Designing a minibinder against a TIGR04076 family protein

The surface the binder covers on its target, a TIGR04076 family protein from Chloroflexota, consists of a helical stretch, the loops around it and a short strand near the N-terminus. It mixes aromatic and aliphatic side chains with polar and charged ones.

Target sequence: MKTQRYIVTIKLVGNRNPCHIGHKIGDEWVFDYRTPEGMCSLAFNAMYPVLMGFRYGATFPWQDEPDVVTMACPDAGVNNVFELRRRPKE

The binder has 65 residues, arranged as an N-terminal loop followed by two helices.

Starting design: NAPNEFTGDLAEEEKVLLRAMLAASARMVDGNQAMIDAGDLSAATKGRKRLLEILFDFFKRLLAQ

This is the structural model for those sequences.
């Protein structure tokens, strides 16, 4: 069966407190199978299963739109919120 | 572009990674269930278990085709 792959843009869209490693609202990364350069490792580890799911067409009950899902970083005090937006890889 | 995006069958390296993720996820689901059974009702533990179950079912079906 043919499986569509997706490229996922990760965008920091909000937080409760400033990120300890310096990520700022508006920062973006691209997930296309390789680890995005410069992204917080704890946030990436927490999002990785969802990123892989989104890459292969998975959907989740809390999605904002068919191709958009949000995730939060593990640091509850900072609470970075990332928008994961996918597009078909071509 | 990242190597190898196209619409097509899963590559062998993709299958290897997905199988490893499934095995790890299954152990984490069991561990999270044991914590819930022991009384840890935190939203994080329940949310992680549910997320891993959604992904496990999805990738299991994807690998079975």
């Amino acid at each position: 069966m043919k499986t569509q792959r997706y490229i996922v843009t990760i965008k920091l869209v909000g937080n409760r407190n400033p990120c300890h490693i310096g990520h700022k609202i508006g920062d973006e990364w691209v997930f296309d199978y390789r680890t995005p350069e410069g992204m917080c490792s704890l946030a990436f580890n927490a999002m990785y299963p969802v990123l892989m799911g989104f890459r292969y067409g998975a959907t989740f009950p809390w999605q904002d739109e068919p191709d958009v899902v949000t995730m939060a970083c593990p640091d509850a005090g900072v609470n970075n919120v990332f928008e994961l937006r996918r597009r078909p890889k071509e | 572009n990242a190597p190898n995006e196209f619409t097509g069958d899963l590559a062998e390296e993709e299958k290897v990674l997905l199988r490893a993720m499934l095995a790890a996820s299954a152990r984490m689901v069991d561990g999270n269930q044991a914590m819930i059974d022991a009384g840890d009702l935190s939203a994080a533990t329940k949310g992680r278990k549910r997320l891993l179950e959604i992904l496990f079912d999805f990738f299991k079906r994807l690998l079975a085709q």

All structures and binding effects described here come from computation, not measurement. Each round mutates the working design, meaning the best variant so far. At first this is the starting design, which cannot be placed on the target with confidence.

Round 1 makes F6G, which is predicted to strengthen binding greatly. The binder now has a defined position, with the backbone of Gly6, in its N-terminal loop, hydrogen bonding to target Gln4 and to the backbone of target Arg5. Glycine has no side chain and can adopt unusual backbone angles, which probably lets the loop lie against the target's strand. F6G is carried forward.

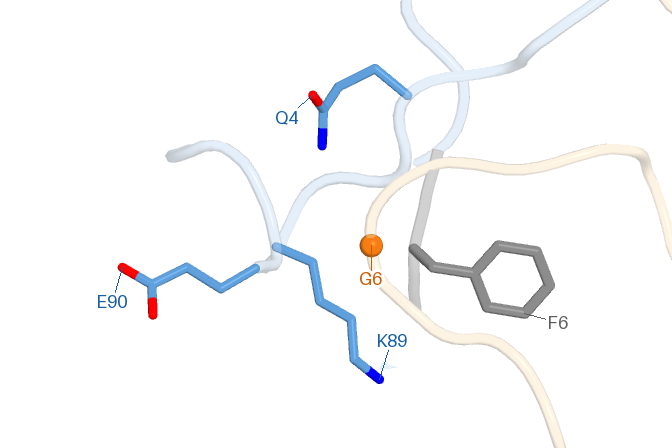
F6G, with the old side chain in gray, the new residue in orange, and target Gln4, Lys89 and Glu90 in blue. Dashes in these pictures mark polar contacts in a single prediction; the text counts only contacts that most of the models share.

Round 2 tries E5D, and predicted binding stays about the same. Binder Glu5 hydrogen bonds through its backbone to target Arg5, whereas the shorter aspartate only grazes target Lys89 and Glu90. Binder Ile54 and Phe58 also lose their packing on target Trp62 and Gly53, respectively, at no evident cost. Glu5 stays.

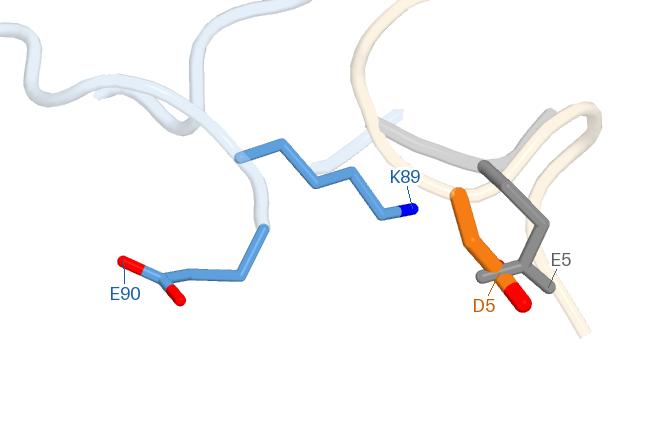
E5D beside target Lys89 and Glu90.

In round 3, L10K+F58M is predicted to weaken binding severely. Leu10 in the binder's loop had rested against target Thr3 and Tyr56, and Phe58 in its second helix against target Gly53, Tyr56, Gly57 and Ala58. The variant has no reliable placement. Adding a charge and removing an aromatic ring could each spoil the packing around Tyr56, but their effects cannot be separated. Both are dropped.

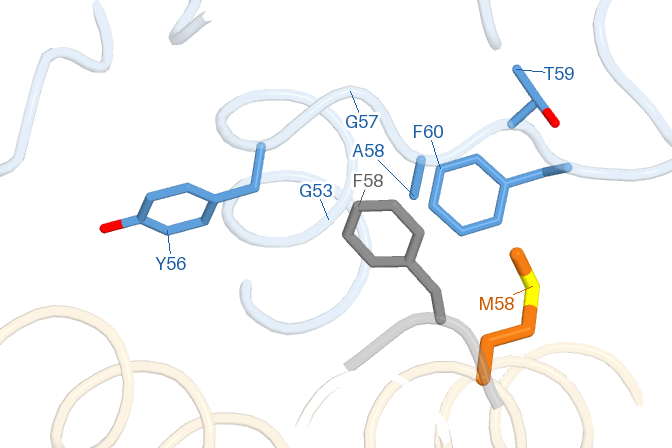
F58M with target Gly53 and Tyr56 through Phe60.

Round 4 introduces G6L, and the variant is predicted to bind far more weakly. Where Gly6 had hydrogen bonded to target Gln4 and Arg5, there is no longer a trustworthy arrangement of the two chains. Leucine and phenylalanine both fare poorly here, suggesting that the loop needs glycine's small size or flexibility. Gly6 is retained.

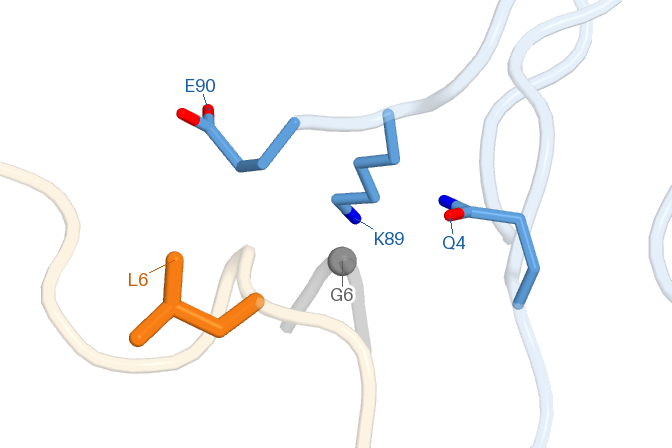
G6L near target Gln4, Lys89 and Glu90.

Round 5, T7K, leaves predicted binding essentially unchanged. Threonine in the binder's loop hydrogen bonds to target Gln4, while lysine lies against Gln4 and Lys2, perhaps an even trade. The second helix also sheds packing on target Val50, Gly53 and Trp62. The mutation is not kept.

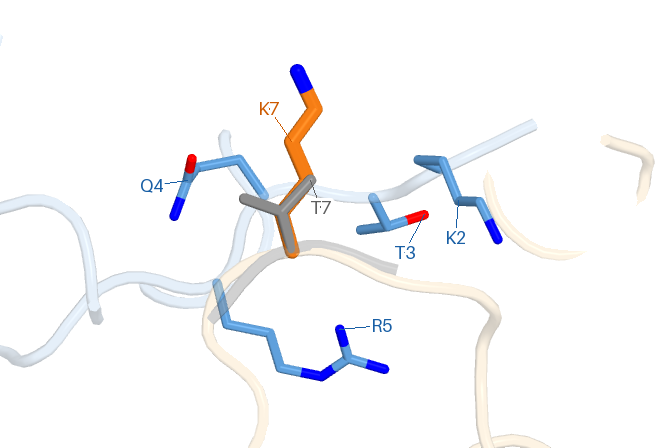
T7K alongside target Lys2, Thr3, Gln4 and Arg5.

With N4V in round 6, there is no appreciable change in predicted binding. Both residues hydrogen bond to target Lys89 through the loop's backbone, which may be why the side chain matters little. The second helix loses the same contacts as in round 5. Asn4 remains.

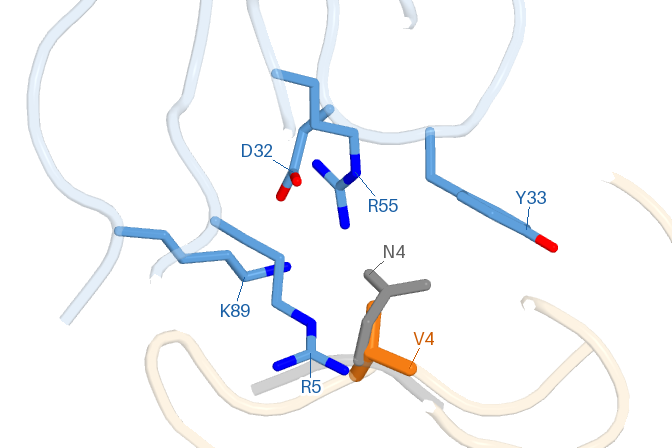
N4V among target Arg5, Asp32, Tyr33, Arg55 and Lys89.

Round 7 combines L17K+A24R in the first helix, and the pair is predicted to strengthen binding. Ala24 had no lasting contact, but arginine reaches target Asn45, forming hydrogen bonds that include one to its backbone, and leans on target Pro49. Lys17 keeps leucine's packing on target Tyr33 while giving up Met52, which binder Leu18 now touches. In the loop, Asn4 and Gly6 lose their backbone hydrogen bonds to the target. The new arginine contacts are a plausible source of the gain, though this round alone cannot divide the credit. Both mutations enter the working design.

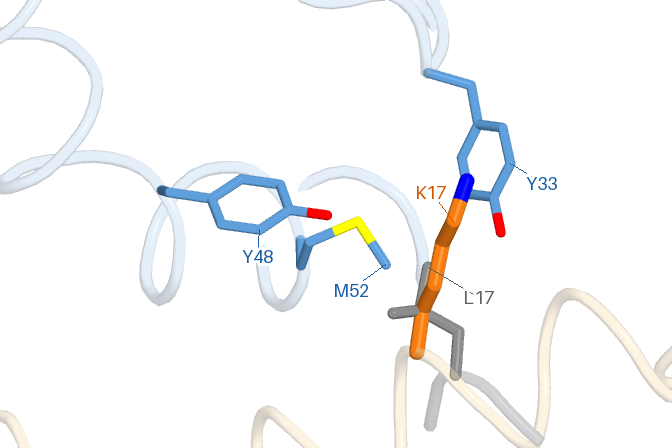
L17K with target Tyr33, Tyr48 and Met52.

Round 8 makes L52Y, giving a design predicted to bind more tightly. Leu52, in the binder's second helix, did not consistently reach the target, whereas tyrosine settles against target Pro49. Aromatic rings often pack favorably on proline rings, a likely explanation here. L52Y is kept.

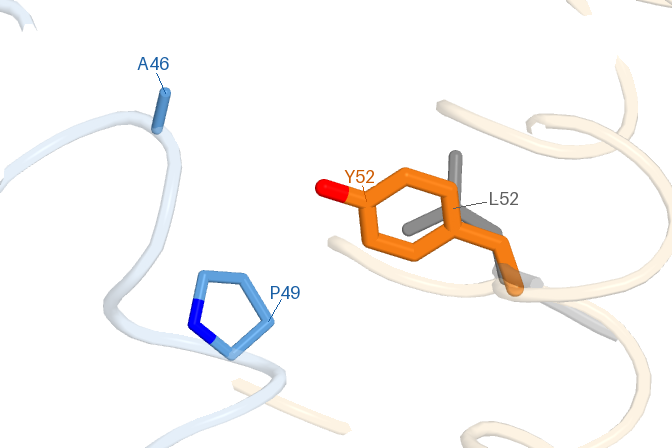
L52Y beside target Ala46 and Pro49.

In round 9, E5A has little effect on predicted binding. In the current working design, Glu5 makes no persistent contact with the target, and neither does its replacement, so there seems to be little to lose by trimming it. The working design is unchanged.

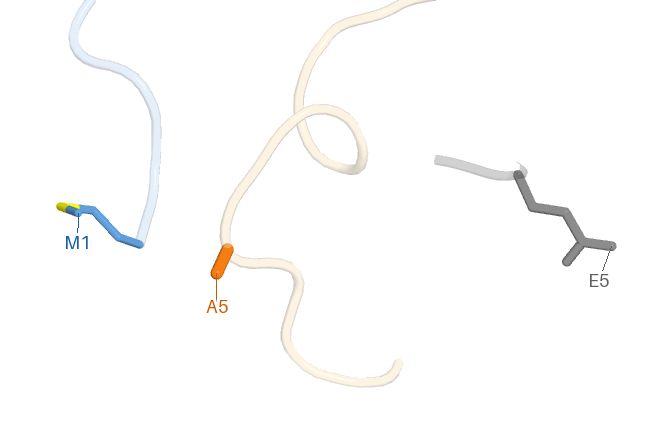
E5A near target Met1, with the old binder laid onto the new pose.

Round 10 tries D9P, which is predicted to strengthen binding. Asp9 in the binder's loop touched target Lys2, hydrogen bonded to Thr3, and formed both a salt bridge and a backbone hydrogen bond with Arg5. Proline retains only that backbone bond. Elsewhere, however, binder Pro3 gains packing on target Tyr33 and a backbone hydrogen bond to Arg55, and binder Gly6 recovers its bond to target Gln4. Proline restricts the backbone and may hold the whole loop in a shape that fits, outweighing the local losses. D9P is carried forward.

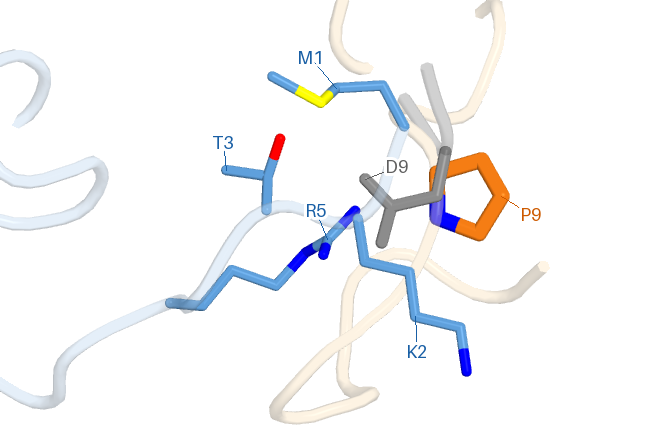
D9P with target Met1, Lys2, Thr3 and Arg5.

Round 11 introduces E5S, and predicted binding holds level. Glu5 is by now hydrogen bonding to target Arg5 through its backbone again, while serine merely brushes target Lys89. That bond appears dispensable, and serine is not adopted.

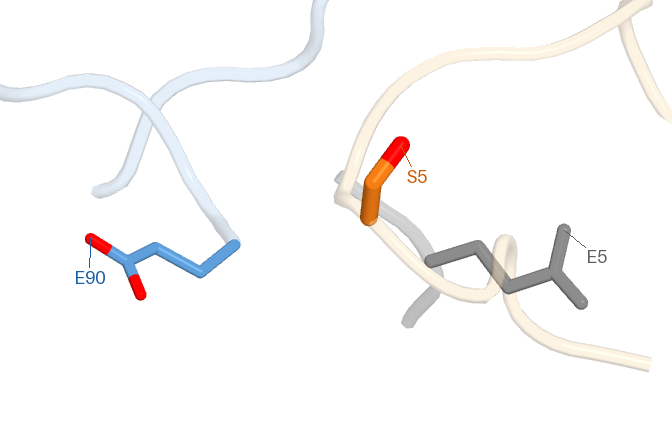
E5S near target Glu90, with the old binder superimposed on the new pose.

In round 12, the E13D variant is predicted to bind about as tightly as the working design. Glu13 in the first helix rests against target Tyr33, whereas aspartate hydrogen bonds to it through both backbone and side chain. One kind of contact seems to substitute for the other, and Glu13 stays.

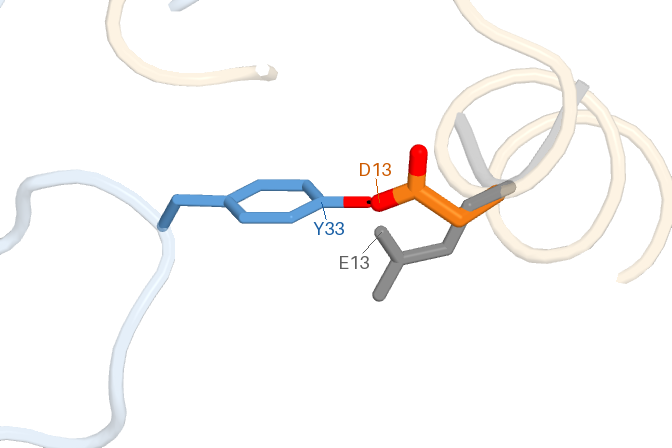
E13D beside target Tyr33.

Round 13 makes R24Y, which is predicted to weaken binding. Tyrosine loses arginine's hydrogen bonds to target Asn45 and scarcely reaches Pro49. Also lost are binder Lys17's hydrogen bond to target Tyr33 and the packing of binder Met21 and Ile54 on target Met52 and Trp62. The ring that suits Pro49 from position 52 is apparently poorly placed at position 24. Arg24 is retained.

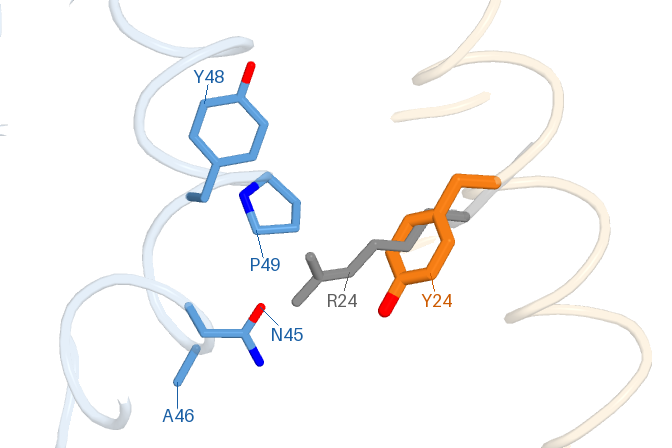
R24Y with target Asn45, Ala46, Tyr48 and Pro49.

With R24N in round 14, the binder is predicted to bind more weakly. Asparagine can form hydrogen bonds, but it holds on to neither target Asn45 nor Pro49, probably because it is too short. Binder Lys17 trades its bond to target Tyr33 for packing on Met52, and the second helix loses contacts with target Val50 and Gly53. The mutation is discarded.

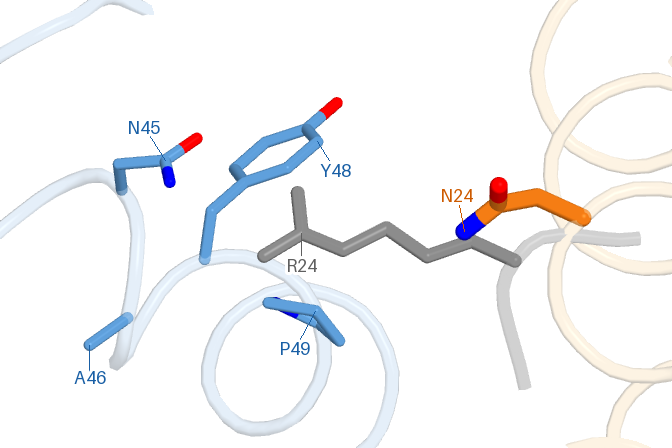
R24N with target Asn45, Ala46, Tyr48 and Pro49.

Round 15 repeats E5A, now with Pro9 present, and predicted binding hardly moves. The backbone hydrogen bond to target Arg5 fades to a glancing contact, further evidence that it contributes little. Glu5 remains.

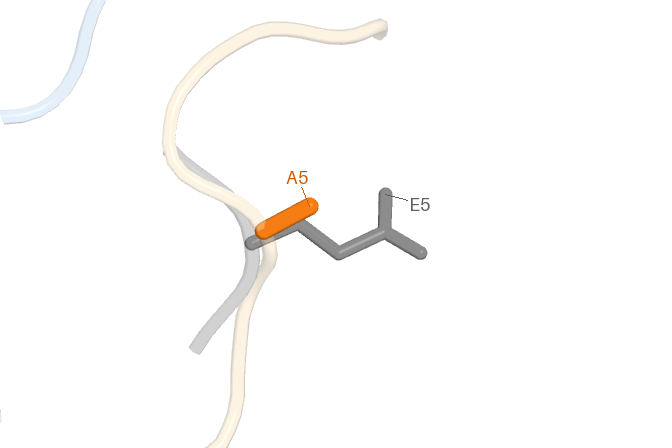
E5A, with no target residue close enough to be drawn.

Round 16, E5R, is neutral for predicted binding. The binder's new arginine keeps the backbone hydrogen bond to the target's Arg5. That even a charge reversal is tolerated suggests this side chain faces solvent. The working design stays as it is.

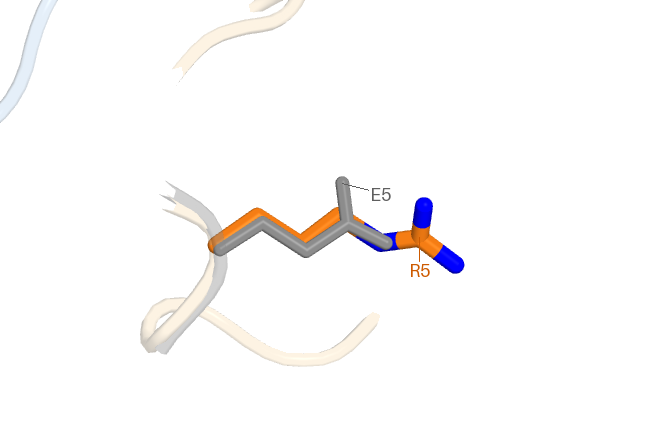
E5R, with no target residue near enough to show.

Round 17 tries I54F, with no clear shift in predicted binding. Isoleucine in the second helix sits against target Phe60, Pro61 and Trp62, and phenylalanine covers Thr59, Phe60 and Pro61 instead. Binder Lys17 also loses its hydrogen bond to target Tyr33. Either hydrophobic side chain seems adequate for this target loop, and Ile54 stays.

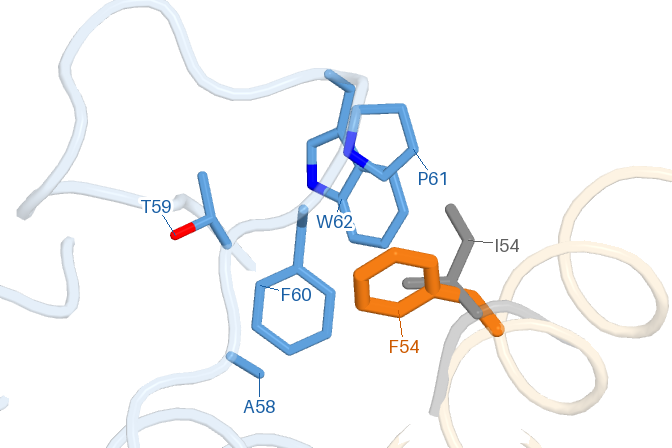
I54F against target Ala58 through Trp62.

In round 18, R24M is predicted to weaken binding. Methionine preserves the packing on target Pro49 but lacks the hydrogen bonds to Asn45. Binder Ala2 gains a contact with target Tyr33, while binder Pro3, Lys17 and Leu55 lose interactions with target Arg55, Tyr33 and Val50, respectively. Tyrosine, asparagine and methionine all forfeit the Asn45 bonds, so arginine's advantage probably lies in combining reach with hydrogen bond donors. Arg24 is kept.

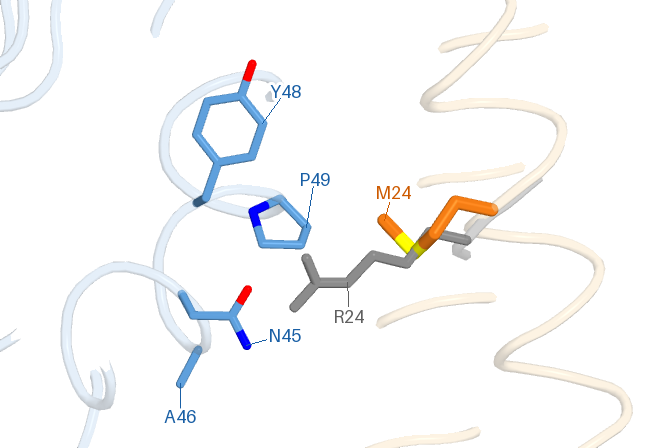
R24M with target Asn45, Ala46, Tyr48 and Pro49.

Round 19 makes P3V, and predicted binding is much the same. Valine, another compact nonpolar residue, reproduces proline's packing on target Tyr33 and its backbone hydrogen bond to target Arg55. The mutation is not carried forward.

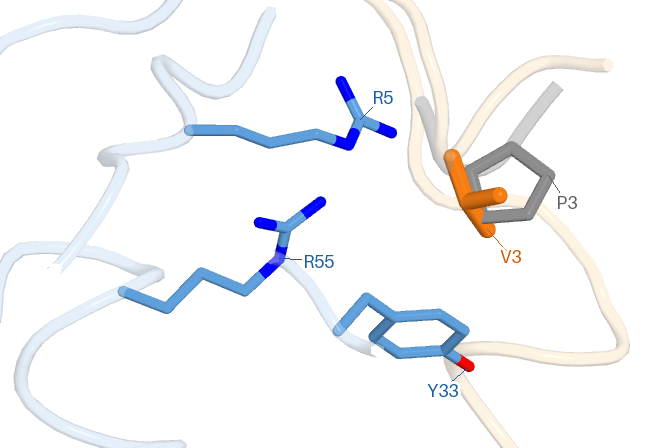
P3V among target Arg5, Tyr33 and Arg55.

The best design overall carries F6G+D9P+L17K+A24R+L52Y. It is predicted to bind far more tightly than the starting design, and its interface is modelled with confidence.

Final design: NAPNEGTGPLAEEEKVKLRAMLARSARMVDGNQAMIDAGDLSAATKGRKRLYEILFDFFKRLLAQ

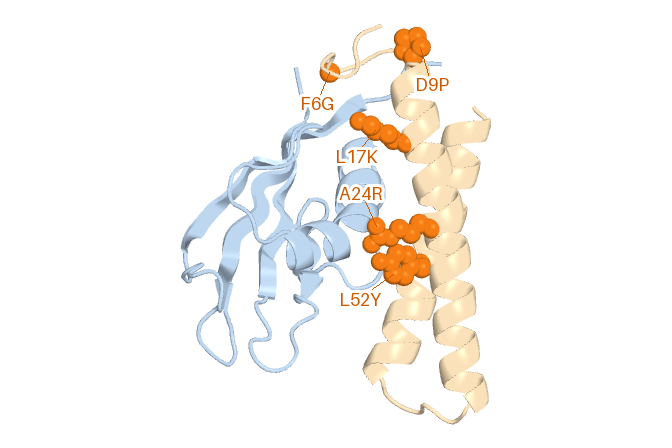
The final complex, with the target in pale blue, the binder in pale orange and side chains that differ from the start as orange spheres.

The predictions favor a binder whose N-terminal loop lays its backbone along target Thr3, Gln4 and Arg5, with glycine at binder position 6 and proline at 9. Bulky residues such as phenylalanine or leucine are best avoided at 6. Positions 3, 4, 5 and 7 accept the substitutions tried without benefiting from them.

In the first helix, the predictions favor arginine at 24, which spans target Pro49 and hydrogen bonds to Asn45, over the shorter polar, aromatic and nonpolar alternatives tried. Position 13 takes either acidic residue next to target Tyr33. Binder Lys17 also meets Tyr33, Glu14 forms a salt bridge with target Arg5, and Met21 covers target Tyr48, Pro49 and Met52, although their individual contributions are untested.

In the second helix, the favored design places tyrosine at 52 against target Pro49 and isoleucine or phenylalanine at 54, within a hydrophobic face where binder Leu51, Leu55, Phe58, Phe59 and Leu62 cover the target between Val50 and Trp62. Binder Leu10 and Phe58 both pack against target Tyr56 and are worth preserving, since replacing them together with lysine and methionine is predicted to weaken binding greatly.